Student: What is the target, and where does the binder sit?

Tutor: It is an Acinetobacter protein of the DUF1871 family. The binder, an antibody Fv, covers helices and loops bearing both acidic and hydrophobic side chains. All structures and binding effects here are computed, not measured.

Student: The target sequence is MSEEQKSDLFIQQIQNVLLHDWDPINIRKDASMQDEYDAYIADILDILENEQATAAEIADCLQAIEHDYMGLAKNPARAEEAAGKIWQYFEEFLA

The starting Fv, our baseline, is VH: QITLKESGPTLVKPTQTLTLTCTFSGFPHRIIPLNASWIRQPPGKALEWLASIRDTDKKYYNPSLKSRLTVTKDTSKNQVVLTMTNMDPVDTATYYCARLLGKLLDYWGQGTLVTVSS VL: DIQMTQSPSSLSTSVGDRVTITCRASQDIDTNLAWYQQKPGKAPKLLIYDASNYMSGVASRFSGSGSGTDFTFTISSLQPEDVATYFCQQSYEAPLTFGQGTKLEIK

In silico complex, binder last:
Amino acid sequence: MSEEQKSDLFIQQIQNVLLHDWDPINIRKDASMQDEYDAYIADILDILENEQATAAEIADCLQAIEHDYMGLAKNPARAEEAAGKIWQYFEEFLA
Amino acid sequence: QITLKESGPTLVKPTQTLTLTCTFSGFPHRIIPLNASWIRQPPGKALEWLASIRDTDKKYYNPSLKSRLTVTKDTSKNQVVLTMTNMDPVDTATYYCARLLGKLLDYWGQGTLVTVSS
Amino acid sequence: DIQMTQSPSSLSTSVGDRVTITCRASQDIDTNLAWYQQKPGKAPKLLIYDASNYMSGVASRFSGSGSGTDFTFTISSLQPEDVATYFCQQSYEAPLTFGQGTKLEIK
């Protein structure tokens, strides 16, 4: 698998986690809104560029998006579950 | 904090076309997608959804009013515009714009009362 | 179109009382239900989304529950500032539709 193919797969995996595991406003069944969370992928990738990145930083990012952009009360359990899955894919991407 | 403000005429004669503008402001360091809805509330009555537009320019209209409604956006001005043709006295209502988050309406403008009268 | 039927249409009760408002959808909407508070002369304020999730800053006395077709909004101990009209909205599909509202007053 090329570096570009690996990167495309990882980005798709992040998109799928945000839509199916995080999904704070429950839009995953709406075919017209499958791209609703795509803007947040860049925020996650920015975190992962740091050599000292952690799954907890991803969870904190998702909670900040929930609270600061969406105006929702934070949901730590949902954010932590989604962050953990993204972190697992990231470890596979690095392997 | 994102804020929305409606602007346009407050008095319209029957058969005229209403044009309302919603202006988004208050976004510090991120390009705000223009996902918006128009909702009206006749005096003493329930809210009625009119139309929505997403930043991707996808548009949705209340089927009962679709032939009279057009929603557009101007990203350079952070504006969403509603046009409603053939106004009638029964269309007298407070007209709101609201930010669309999925199918939720999380930030609302203050609303503008539009009276349709001879 | 999904119709939202809300009850009661009005309610007059005392400070400190428990308030219960119900909303019924004409079809299964899973948990795609929002609750709004609208004070006189003001725009609606979103309080609860996805049946039981809260917007930031919503007082702990407000709660929501339900799934499918039957939903409940509760104020555990009514305060003077809670005088408003409350209504539900289905967030399942367009056209977005609202309950007729419950006007809440203090005796």

Tutor: Numbering is sequential along each chain, and binder residues are marked VH or VL.

Student: If a mutant with VH L104N and VL D30G were built, would it beat the baseline?

Tutor: Probably not; they are predicted to be even. VH Leu104's packing against target Ile25 is lost, while VL position 30 has no lasting contact either way. Contacts also shift elsewhere, perhaps compensating. The baseline stays.

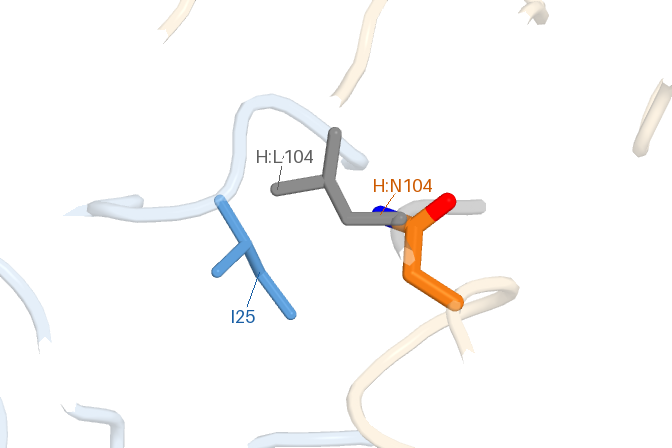
VH L104N beside target Ile25, with the old side chain gray, the new orange and the target blue. The close-ups each come from a single predicted structure, whose polar contacts are dashed; the text goes by what most predictions agree on, which may be fewer bonds.

Student: Should VH L101R go into affinity maturation?

Tutor: No; it is predicted to undermine binding. VH Leu101 rests against target Ile25 and Met70, a greasy patch that probably suits a charge poorly. The arginine cannot be placed reliably, so its contacts are unknown.

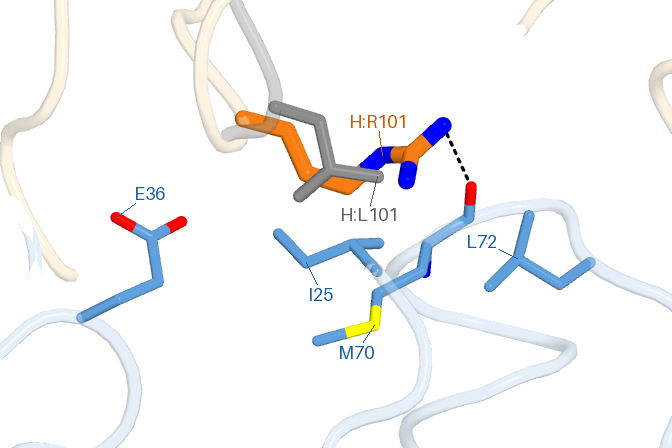
VH L101R with target Ile25, Glu36, Met70 and Leu72.

Student: Suppose I introduce VL Y49S. What happens?

Tutor: Predicted binding decreases. The framework residue VL Tyr49 leans on target Leu72, which the much shorter serine hardly reaches.

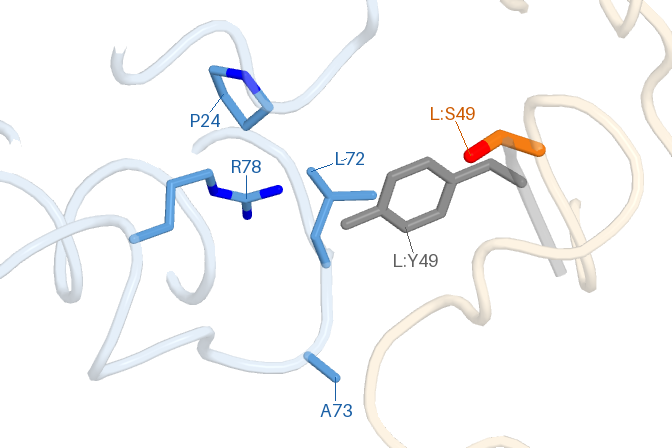
VL Y49S with target Pro24, Leu72, Ala73 and Arg78.

Student: Does VH L101H with VL Y54M improve affinity?

Tutor: No, modelled affinity drops. VH His101 preserves the packing with target Ile25 and Met70 and adds a hydrogen bond to Tyr40, but VL position 54 loses its backbone hydrogen bond with target Ala73. Either substitution could be responsible.

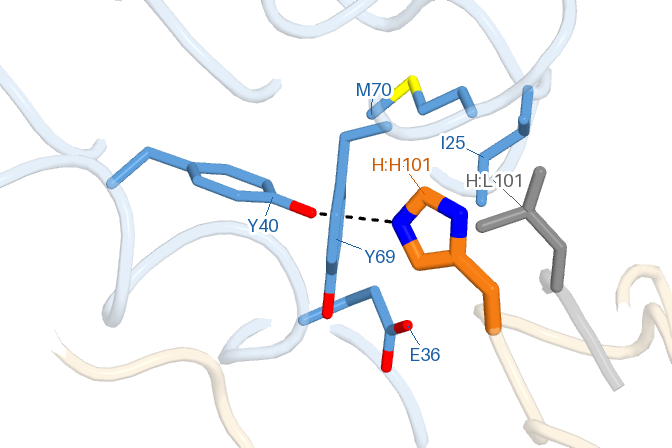
VH L101H with target Ile25, Tyr40 and Met70.

Student: Would VH L104Y with VL N53W be worth keeping?

Tutor: Not especially; predicted binding barely changes. VL Trp53 reaches target Pro24 and Asn26, where asparagine has no stable contact, while VH position 104 lets go of target Ile25. Gain and loss may cancel, and neither substitution is kept.

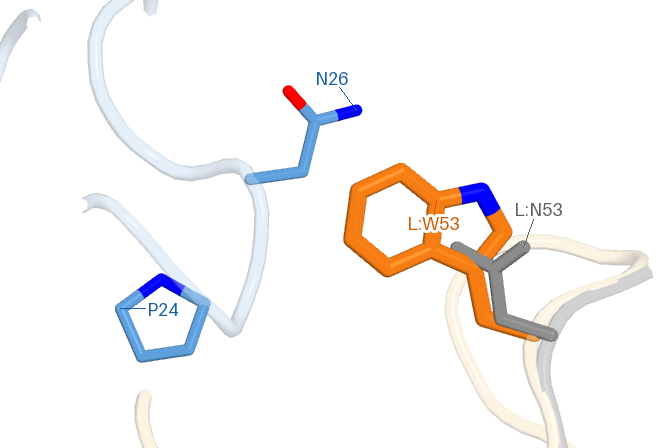
VL N53W near target Pro24 and Asn26, with the old binder overlaid on the new pose.

Student: Would a VH G102L mutant outdo the baseline?

Tutor: Probably not; it is expected to fall short. Leucine touches target Ile25, Ile27, Met33, Glu36 and Tyr37, but glycine's backbone hydrogen bond to Glu36 disappears, as does the salt bridge from VH Lys103 to target Asp30. Bulk here seems to disturb CDR-H3's polar contacts.

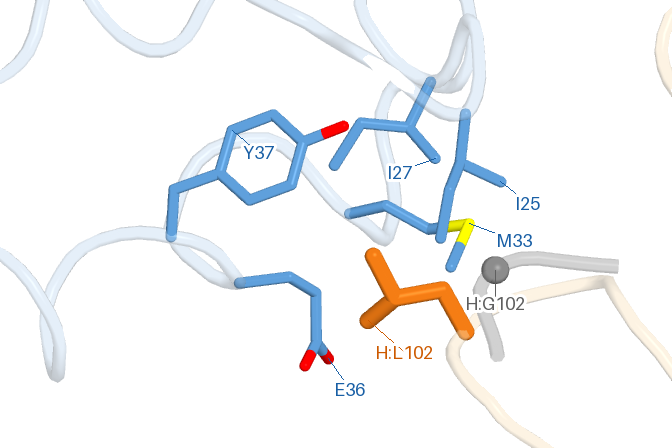
VH G102L with target Ile25, Ile27, Met33, Glu36 and Tyr37.

Student: Does VL D50T belong in a maturation round?

Tutor: Yes; it is predicted to boost binding, and it joins the baseline. This CDR-L2 position trades a hydrogen bond and packing with target Asn26 for packing against Ile25, while VL Thr31 now bonds to target Asn26. VH Lys103 also gains a hydrogen bond to target Ser32. Threonine's methyl group plausibly suits the hydrophobic neighbour better than a carboxylate does.

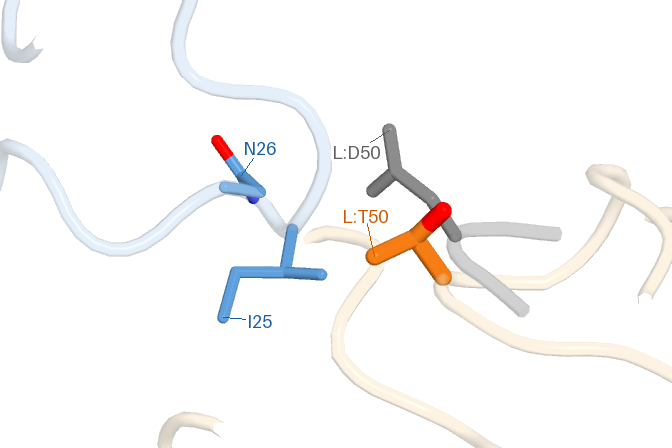
VL D50T with target Ile25 and Asn26.

Student: What happens if I introduce VL N32Y and VL Y49M?

Tutor: Computed binding stays put, and so does the baseline. VL Tyr32 hydrogen-bonds to the backbone of target Asn26, a residue the asparagine only grazes, but VL Thr31 loses its bond there. VL Met49 covers target Ile25 and Leu72 as tyrosine does, suggesting a ring is not essential.

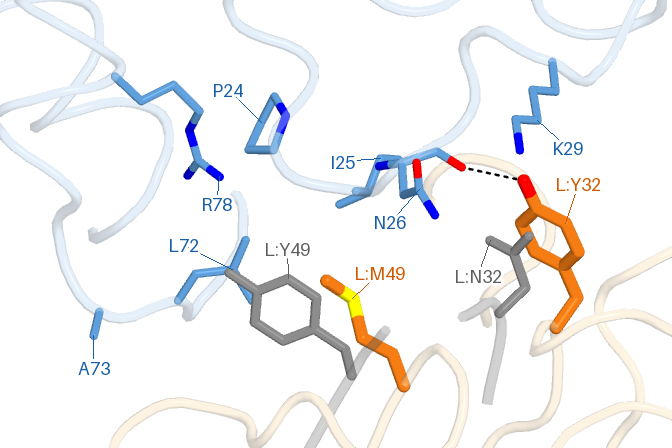
VL Y49M and VL N32Y with target Ile25, Asn26 and Leu72.

Student: Does VL Y49N improve affinity?

Tutor: No, predicted affinity drops sharply. Asparagine loses tyrosine's hold on target Ile25 and only brushes Leu72, and VH Arg30 and VL Thr31 lose contacts too. Like serine, it seems too small and polar for this patch.

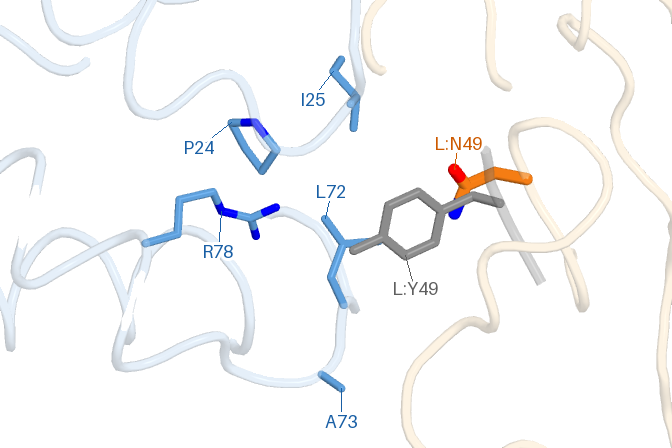
VL Y49N with target Pro24, Ile25 and Leu72.

Student: If VL M55L were adopted, would it be worth keeping?

Tutor: No, modelled binding declines steeply. VL Met55 lies against target Gly71 and Leu72, whereas leucine retains only Gly71. Methionine's longer, flexible chain may fit where a branched one cannot, though that hardly explains so large a drop.

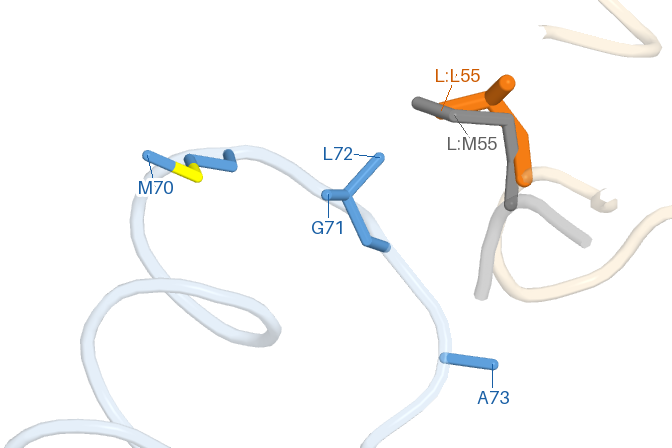
VL M55L with target Met70, Gly71, Leu72 and Ala73.

Student: Assuming VH K103V with VL N32G were built, would it beat the baseline?

Tutor: Probably not; it is predicted to fall far short. Valine touches target Met33 but cannot replace lysine's salt bridge to Asp30 or hydrogen bond to Ser32. VL Gly32 gives up only a glancing contact with target Asn26. Losing the lysine is the likelier cause, though it is not isolated.

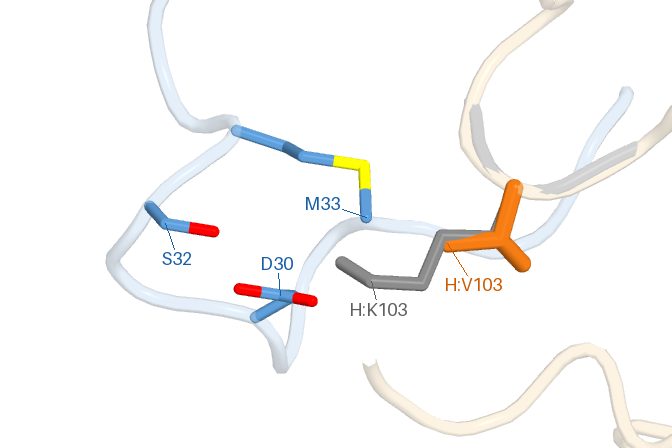
VH K103V with target Asp30, Ser32 and Met33.

Student: Should VL Y49W go into maturation?

Tutor: No; it seems to weaken predicted binding. Tryptophan still meets target Ile25 and Leu72, but VH Leu104 loses target Ile25 and VL Thr31 loses target Asn26. Despite new contacts elsewhere, the larger ring may unsettle its surroundings. The VL Y49M pair tolerates those same losses, however, so the explanation is incomplete.

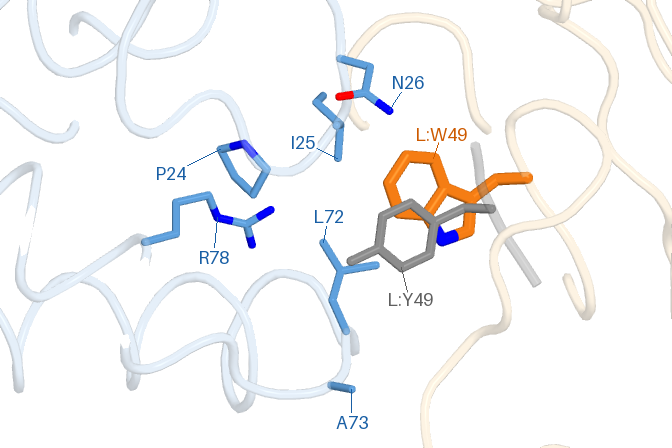
VL Y49W with target Ile25, Asn26 and Leu72.

Student: Suppose I introduce VH D106N. What happens?

Tutor: Predicted binding increases, and the baseline takes it on. VH Asp106 scarcely contacts target Met70, while asparagine hydrogen-bonds to its backbone. An amide can donate a hydrogen bond to a carbonyl, which a carboxylate cannot, and that may explain the gain. VH Pro33 also settles against target Ala39.

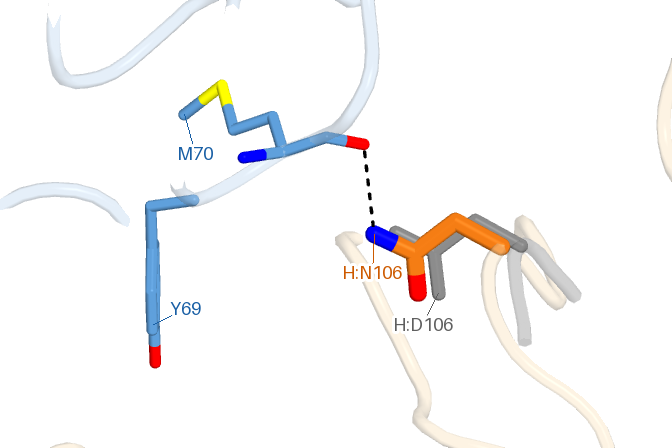
VH D106N with target Tyr69 and Met70.

Student: Does VH K58G improve affinity?

Tutor: No, computed affinity is steady, so the lysine stays. Glycine removes a CDR-H2 salt bridge with target Asp35, which apparently contributes little.

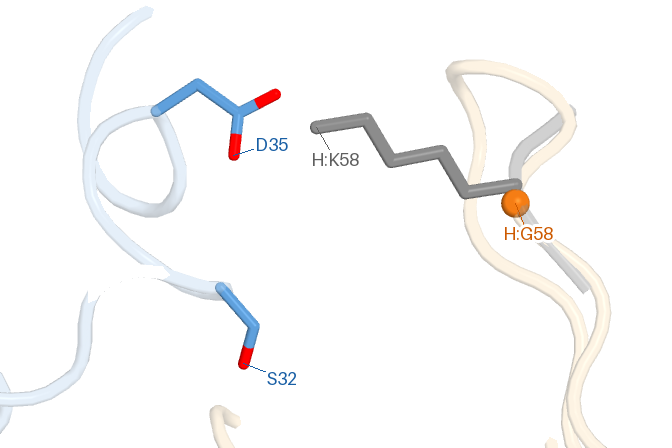
VH K58G with target Ser32 and Asp35.

Student: Would VL S91A with VL A94F be worth keeping?

Tutor: Yes, predicted binding improves, and both enter the baseline. In CDR-L3, VL Phe94 reaches target Met33, which alanine does not. VH Lys103 also closes on that methionine, although VH Lys58 loses its salt bridge. VL position 91 has no lasting contact either way, so the ring is the likelier contributor, but the effects cannot be separated.

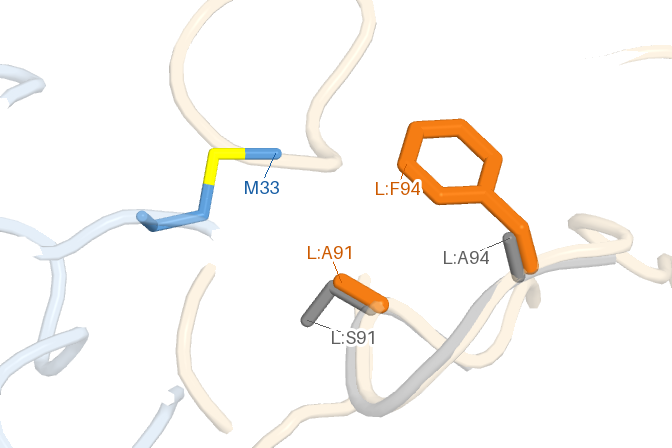
VL A94F and VL S91A with target Met33.

Student: Would a mutant with VH R54A and VH G102H beat the baseline?

Tutor: Probably not; it is expected to bind far worse. Alanine strips away VH Arg54's salt bridges with target Asp35 and Glu36 and its packing against Met33. VH His102 keeps the backbone bond to target Glu36 and adds contacts, including a hydrogen bond to Asp30, but VH Lys103, VL Thr31 and VL Thr50 each lose one. Lost charge and crowding could both matter.

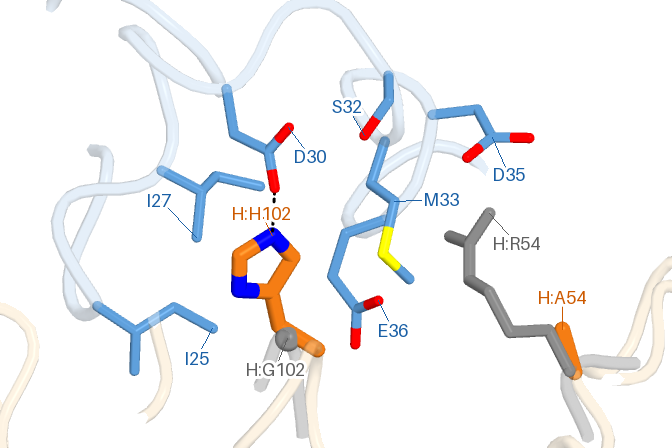
VH G102H and VH R54A with target Asp30, Met33, Asp35 and Glu36.

Student: Should VH K103S with VL T50Q go into maturation?

Tutor: No; the pair is predicted to undermine binding. Serine forfeits lysine's links to target Asp30 and Ser32 and only skims Met33. VL Gln50 keeps target Ile25 and adds Asn26, while VL Thr31 loses its bond there. This again points to the lysine without isolating it.

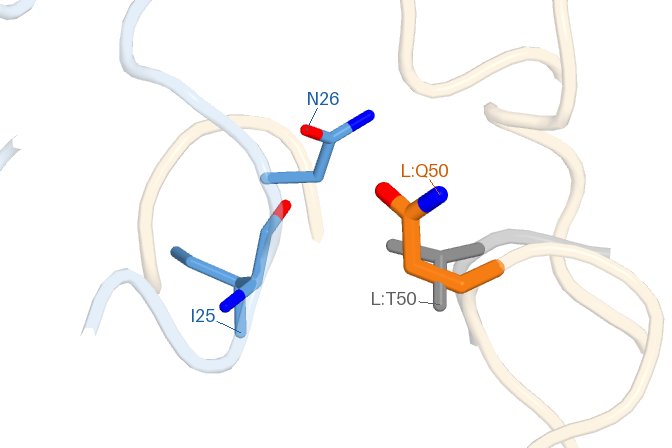
VL T50Q with target Ile25 and Asn26.

Student: Which design is best overall?

Tutor: The one carrying VH D106N with VL D50T, S91A and A94F. It is predicted to bind far better than the start, with a confidently modelled interface. Its sequence is VH: QITLKESGPTLVKPTQTLTLTCTFSGFPHRIIPLNASWIRQPPGKALEWLASIRDTDKKYYNPSLKSRLTVTKDTSKNQVVLTMTNMDPVDTATYYCARLLGKLLNYWGQGTLVTVSS VL: DIQMTQSPSSLSTSVGDRVTITCRASQDIDTNLAWYQQKPGKAPKLLIYTASNYMSGVASRFSGSGSGTDFTFTISSLQPEDVATYFCQQAYEFPLTFGQGTKLEIK

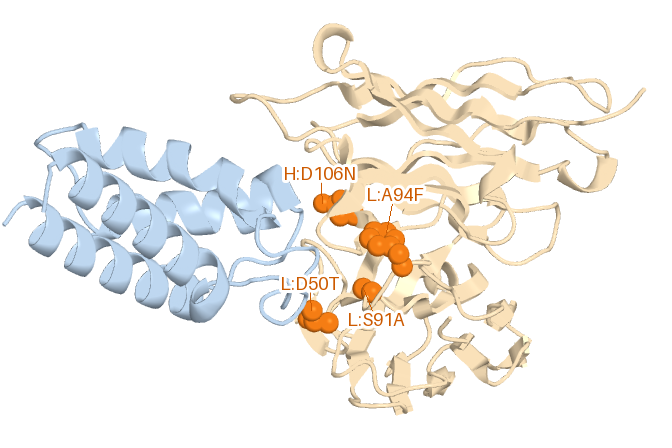
The final complex, with the target pale blue, the binder pale orange and side chains that differ from the start as orange spheres.

Student: What does this target want from a binder?

Tutor: The predictions favor hydrophobic cover for target Ile25, Met70 and Leu72: leucine at VH 101, threonine at VL 50, methionine at VL 55, and tyrosine or perhaps methionine at VL 49. Target Met33 appears to welcome VL Phe94.

They also favor positive charges, VH Arg54 facing target Asp35 and Glu36 and VH Lys103 facing target Asp30, though that evidence comes from paired substitutions. Hydrogen bonds involving backbone complete the fit, from VH Gly102, VH Asn106 and VL Tyr54 to target Glu36, Met70 and Ala73 respectively. VH 58 and 104 look tolerant of change.

They disfavor small polar residues or tryptophan at VL 49, leucine at VL 55, arginine at VH 101 and bulk at VH 102, where extra packing does not seem to repay the polar contacts it displaces.